Client: The target is a DUF6884 domain-containing protein from Cyanobacteriota, possibly just one domain of it.

Target sequence: MEMKVAVSQVMHMVIAATSYNMGLIACSMSKSQEARRAKELYTGDLFKKSRRYLELMGVRYVILSAKLGVIEPEEIICPYECTLNEMDFIARQGWAQKVASRIQEIEPRGGKLLILAPKRYREFASYLPAQKYELEAPLAGKRIGQQQAWLKHQIQLLQSPATILGVEQ

Starting minibinder: DEELKGMSPDELLEYAFRTFMRYLKEKGLIDTNVSEERAREIERITRRFFVNTFGGLNKEGLIELAEVVRDLF

Predicted complex (target, then binder):
Amino acid sequence: MEMKVAVSQVMHMVIAATSYNMGLIACSMSKSQEARRAKELYTGDLFKKSRRYLELMGVRYVILSAKLGVIEPEEIICPYECTLNEMDFIARQGWAQKVASRIQEIEPRGGKLLILAPKRYREFASYLPAQKYELEAPLAGKRIGQQQAWLKHQIQLLQSPATILGVEQ
Amino acid sequence: DEELKGMSPDELLEYAFRTFMRYLKEKGLIDTNVSEERAREIERITRRFFVNTFGGLNKEGLIELAEVVRDLF
């Protein structure tokens, strides 16, 4: 009985994790004071949880930066001050077009993208061919605390075989 | 099923994993029309979840796992 549930849960996690061609996470305002790999530069809670979630699922991902556009997680980046919130509409459109173009270069097959980012960081999606890219944004419509809680729960599920087997921690 | 009782824990886990992979492929639950590199990545991801969940089971649990996975067919 419990073994069947655990097998089913592993099956669903595998199907989900292997269905995404790429993950995208937004940078955070808070940053380390020293240049380092982009995945280690951003110190915000949502960023760290989003990174952890994608890495536990084994999903290849990139980082969305207001200043730099799309960056690879292993790329060495200097700390900077830049936000989409201070850009006017035309500047945000330019950023969105650049991001969409870069994503099409990185993942030209299209397919399913997992986006863990606020609304303004998702606006590039309108510049992707809709019949080629399928976008899933599980944090959309949630308040920041709800987003953090959702990610925490997903991480716990991925880290806790005892929960899958029906044993309380 | 006497065959399962004669296997070591490592053999049971690998048997169960291979049977689970075969089920996923036969039911079209994972994409098999992919490059060799992507196929290896899919297997690596699947093995990580499978081993993280079931790798700590004792022999009795591994036999049950193997039976449950086989019975998916």

Where is the site?

Consultant: It spans the target's largely hydrophobic N-terminal helix, the stretch around Met57 and the C-terminal end. All structures and binding effects here are computed, with none measured.

Client: The first trial makes R38L, T46A and G61Y in the binder. Arg38 hydrogen-bonds to the backbone of target Thr18, Thr46 rests on target Val14, and Gly61 grazes target Met3. What happens?

Consultant: The variant ranks far worse, so the starting design remains the template. No reliable pose emerges. Leucine cannot make arginine's hydrogen bond, but any of the three mutations could be responsible.

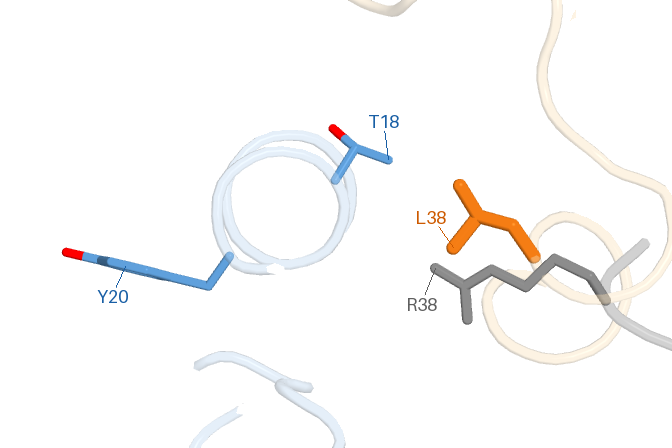
R38L near target Thr18 and Tyr20, with the old side chain gray, the new one orange and target residues blue. The close-ups each come from a single predicted structure, whose polar contacts are dashed; the discussion ignores those that don't recur across predictions.

Client: What about T53A, N58R and V68E? Thr53 touches target Val10 and Pro161, Asn58 has no lasting partner, and Val68 lies against target Met3, Lys4 and Val7.

Consultant: Together they are predicted to strengthen binding, and all three enter the template. Ala53 only brushes the target, Arg58 reaches target Gln169, and Glu68 keeps valine's neighbors. An acid may suit the nearby lysine, though no salt bridge appears.

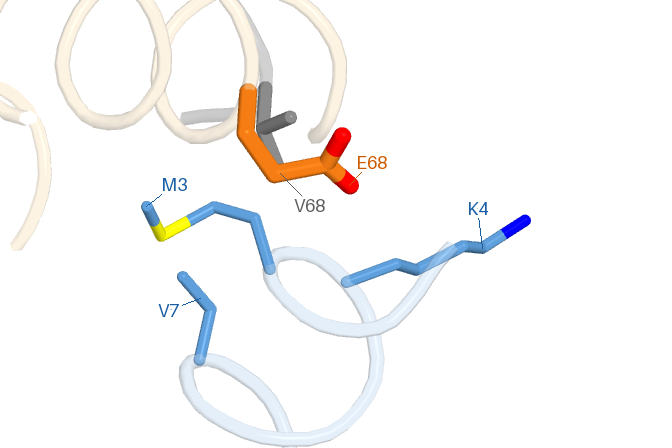
V68E beside target Met3, Lys4 and Val7.

Client: Next come F20L and R48E. Phe20 covers target Val7, Val10 and Met11, while Arg48 hydrogen-bonds to the backbone of target Glu55 and Leu56.

Consultant: This pair ranks worse and is dropped. Leu20 retains only Met11, and Glu48 loses steady contact. Leucine probably covers too little of the helix, and glutamate cannot donate hydrogen bonds to backbone carbonyls.

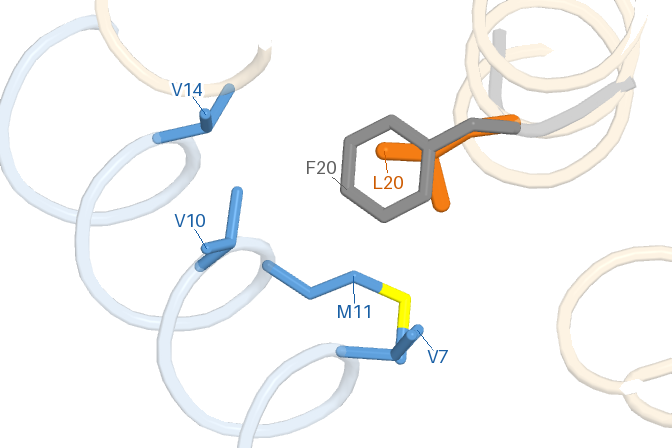
F20L with target Val7, Val10, Met11 and Val14.

Client: And I45K, A53Y and E68W? Ile45 meets target Thr18 and Gly58, Ala53 skims target Val10, Pro161 and Ala162, and Glu68 sits on target Met3, Lys4 and Val7.

Consultant: The ranking is essentially unchanged, and the template stays. Lys45 hydrogen-bonds to the backbone of target Ala17 and Gly58. Tyr53 packs widely and hydrogen-bonds to target Gln9. However, Trp68 loses Val7 and binder Arg48 loses its backbone bonds, so gains and losses may cancel.

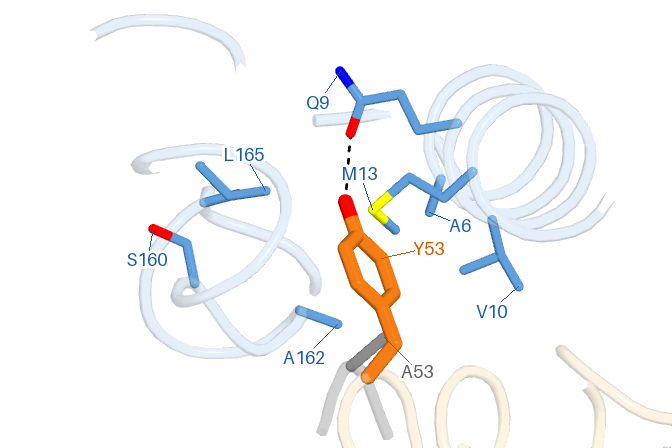
A53Y among target Ala6, Gln9, Val10, Met13, Ser160, Ala162 and Leu165.

Client: How do L24Q and F54L fare? Leu24 touches target Met11, and Phe54 spans target Met3, Ala6, Val7, Val10 and Ala162.

Consultant: They are predicted to weaken binding and are not kept. Gln24 still meets Met11, but Leu54 holds only Val10. Losing the ring's broad hydrophobic cover is a plausible cause, although the polar glutamine may contribute.

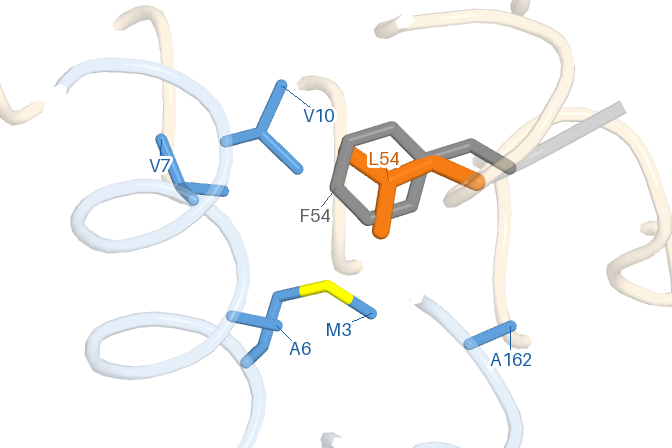
F54L with target Met3, Ala6, Val7, Val10 and Ala162.

Client: Consider R48T and F49I, both in the binder's third helix. Arg48 has those backbone bonds, and Phe49 contacts target Met13, Val14, Ala17, Leu56, Met57 and Leu158.

Consultant: This design ranks far better and becomes the template. Thr48 settles against target Met57 and Gly58, while Ile49 keeps Met13, Val14, Met57 and Leu158. Binder Ile45 also gains target Ala17. The compact, branched side chains may seat the helix more snugly, though their separate effects are unknown.

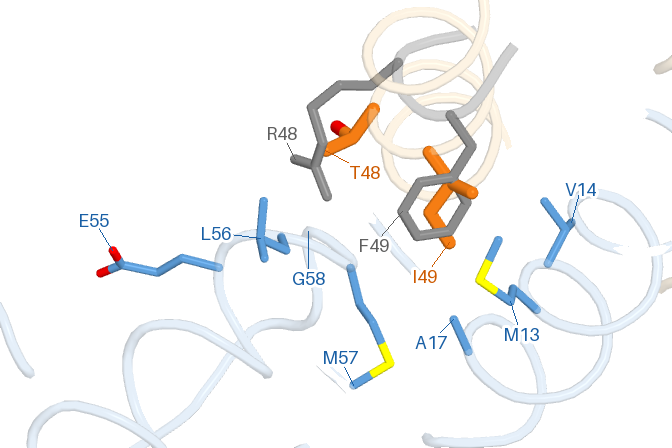
F49I and R48T with target Met13, Val14, Ala17 and Glu55 through Gly58.

Client: What of T48S and F50E? Thr48 rests on target Met57 and Gly58, and Phe50 hardly reaches target Val10.

Consultant: Predicted binding is much weaker, and both are discarded. There is no dependable pose to interpret. Serine lacks threonine's methyl group, and glutamate puts a charge near hydrophobic surface, where it might also disturb the binder's own core.

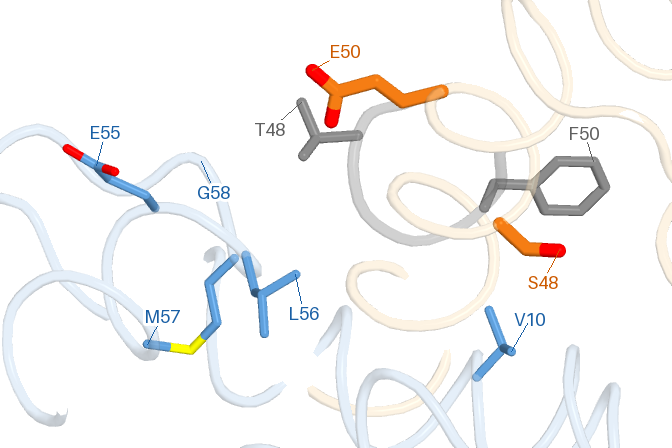
T48S and F50E, laid onto the earlier design's pose, with target Val10 and Glu55 through Gly58.

Client: Then R38F, R44Q and T48R. Arg38 hydrogen-bonds to target Asn21 and the backbone of Thr18 and Tyr20, close to the like charge of Arg109. Arg44 bonds to the backbone of target Gly58, beside Thr48's contacts.

Consultant: The set ranks far worse, leaving the template intact. Phe38 merely grazes Arg109, and Gln44 has no stable partner. Arg48 bonds to the backbone of target Leu56 and Met57, but that apparently cannot offset the lost polar anchors and altered packing.

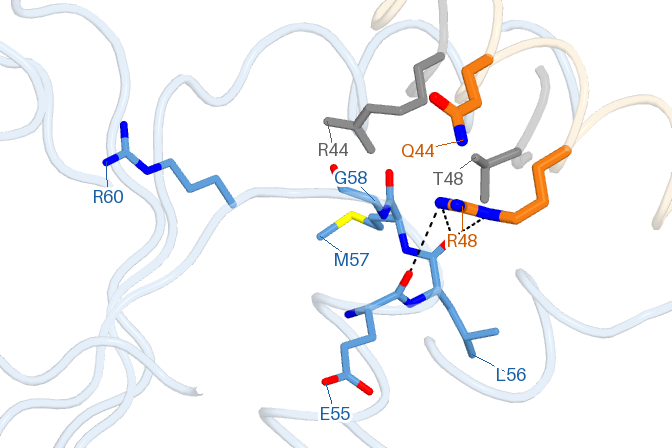
T48R and R44Q near target Glu55 through Gly58 and Arg60.

Client: Suppose I49F and E68V restore two starting residues. Ile49 contacts target Met13, Val14, Met57 and Leu158, and Glu68 contacts target Met3, Lys4 and Val7.

Consultant: That is predicted to weaken binding greatly, so neither is adopted. Val68 keeps the same partners, while Phe49 gains target Ala17 but loses Met13 and Met57. Since Thr48 is still present, it evidently cannot sustain the improvement alone.

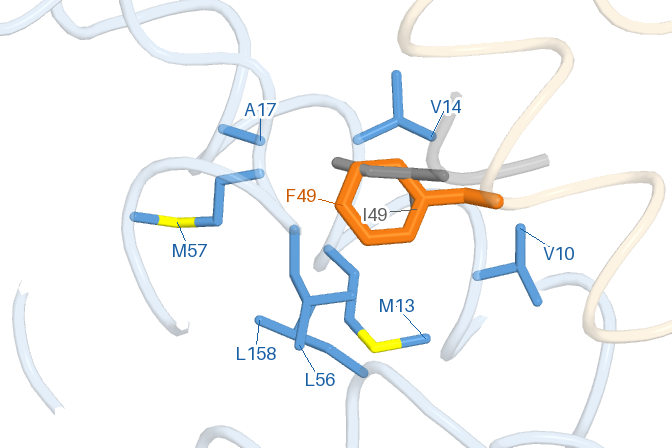
I49F amid target Val10, Met13, Val14, Ala17, Leu56, Met57 and Leu158.

Client: What follows from Y23K and A53E? Tyr23 lies on target Met11, and Ala53 on target Pro161.

Consultant: The design ranks much worse and is set aside. The pose shifts, Lys23 leaves the interface, and Glu53 lies against target Val10. Both mutations bring charge to nonpolar patches, which probably suits neither.

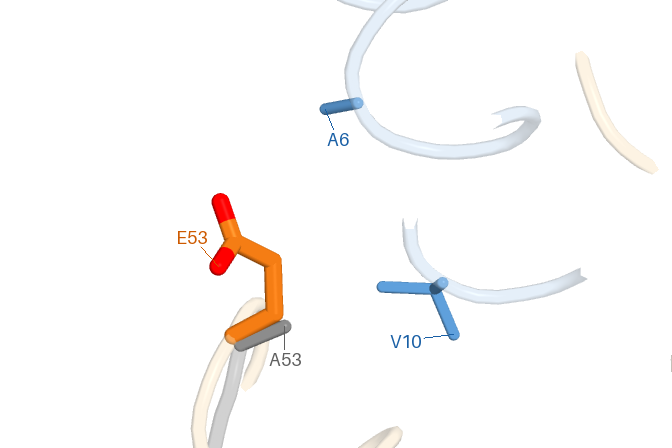
A53E with target Ala6 and Val10, the old binder laid onto the new pose.

Client: And I42Y, R58S and A66V? Ile42 touches target Thr18, Arg58 now rests on target Glu168, and Ala66 makes no consistent contact.

Consultant: A large drop in binding is predicted, so the template holds. Tyr42 still meets Thr18, Ser58 just brushes target Gln169, and Val66 stays clear. Binder Arg38 loses its backbone bonds, perhaps crowded by the tyrosine. Removing a positive charge beside Glu168 could also hurt.

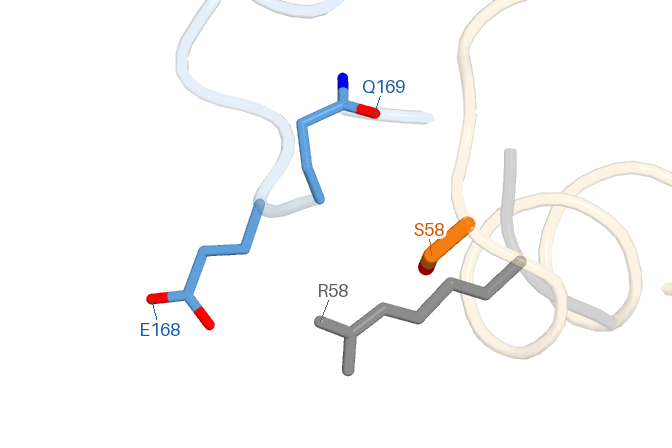
R58S near target Glu168 and Gln169.

Client: How about G56V and L65S? Gly56, in a binder loop, skims target Val167, Glu168 and Gln169. Leu65 lies against target Met3.

Consultant: They rank worse and are left out. Val56 packs against Val167, but Ser65 loses Met3, as do binder Glu64 and Glu68. Serine likely gives methionine too little cover, and valine may strain a loop that suits glycine.

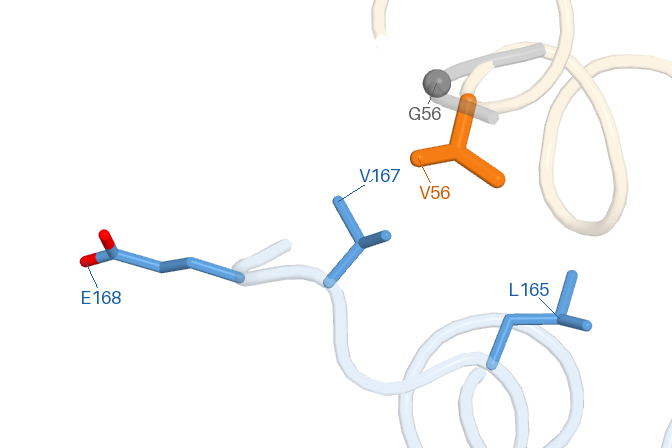
G56V with target Leu165, Val167 and Glu168.

Client: Now T46I, I49L and E68T. Thr46 touches target Val14, while Ile49 and Glu68 have the partners already described.

Consultant: These are predicted to weaken binding sharply, and none carries forward. Ile46 adds target Thr18 and Thr68 keeps glutamate's neighbors, but Leu49 loses target Met57 and Leu158. Leucine is isoleucine's isomer, so branching may matter here, though the other mutations cloud that reading.

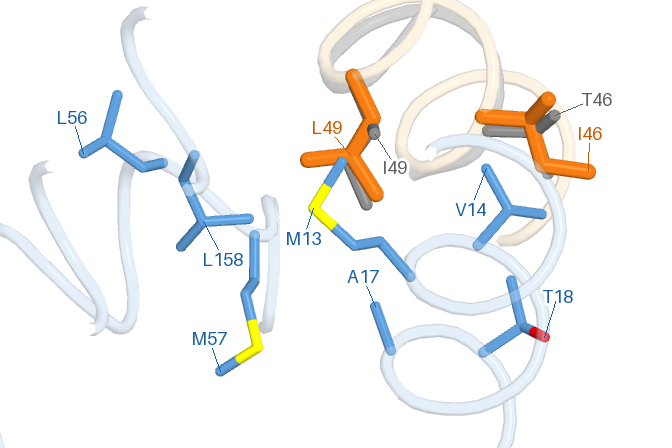
I49L and T46I with target Met13, Val14, Ala17, Thr18, Leu56, Met57 and Leu158.

Client: What about I49M with L72F? Ile49 sits between target Met13, Val14, Met57 and Leu158, and Leu72 touches target Val7 and Met11.

Consultant: The pair ranks far worse, and the template is retained. Met49 keeps isoleucine's partners and adds target Ala17, while Phe72 adds target Lys4. Those contacts do not explain the result. As with Phe49 and Leu49, binder Phe20 loses target Val14, hinting at a different seating.

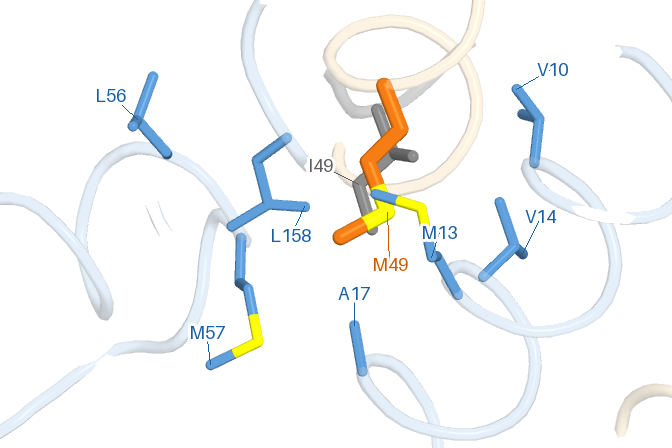
I49M among target Val10, Met13, Val14, Ala17, Leu56, Met57 and Leu158.

Client: And D31P with E64D? Asp31, in a loop, has no steady partner, and Glu64 touches target Met3.

Consultant: This combination ranks better and becomes the template. Pro31 lightly touches target Thr18, Asp64 only grazes Met3, and binder Arg38 gains packing on target Asn21. Proline may stiffen the loop, but the contacts offer little explanation. Phe20 loses Val14 here too, so that loss need not be harmful.

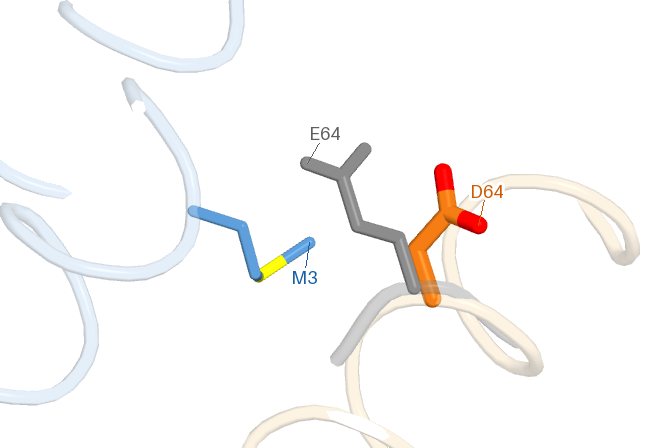
E64D beside target Met3.

Client: Which design is best overall?

Consultant: That one, carrying D31P, R48T, F49I, T53A, N58R, E64D and V68E. It ranks far better than the start, and its predicted interface is confident.

Final sequence: DEELKGMSPDELLEYAFRTFMRYLKEKGLIPTNVSEERAREIERITRTIFVNAFGGLRKEGLIDLAEEVRDLF

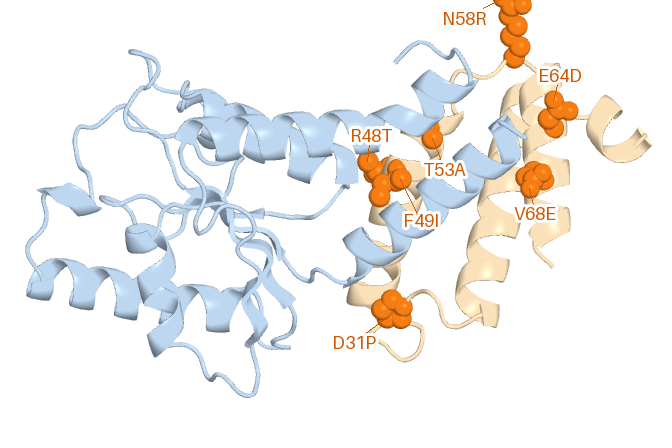
The whole final complex, with the target pale blue, the binder pale orange and side chains that differ from the start as orange spheres.

Client: So what does this target want from a binder?

Consultant: The predictions favor hydrophobic cover along the target's N-terminal helix, from the binder's aromatic Phe20, Tyr23 and Phe54 and aliphatic Leu24, Ile42, Ile45, Leu65 and Leu72. Near target Met57, they favor compact, branched Thr48 and Ile49. At the rim, they favor Arg38 and Arg44 bonding to the target's backbone, Glu41 forming a salt bridge with target Arg109, and Glu68 beside target Lys4.

They disfavor charges at binder positions 23, 50 and 53, smaller side chains at 20, 54 and 65, and replacing Arg38 or Ile49. Because the mutations come in groups, each preference is an inference, and extra contacts alone do not ensure stronger predicted binding.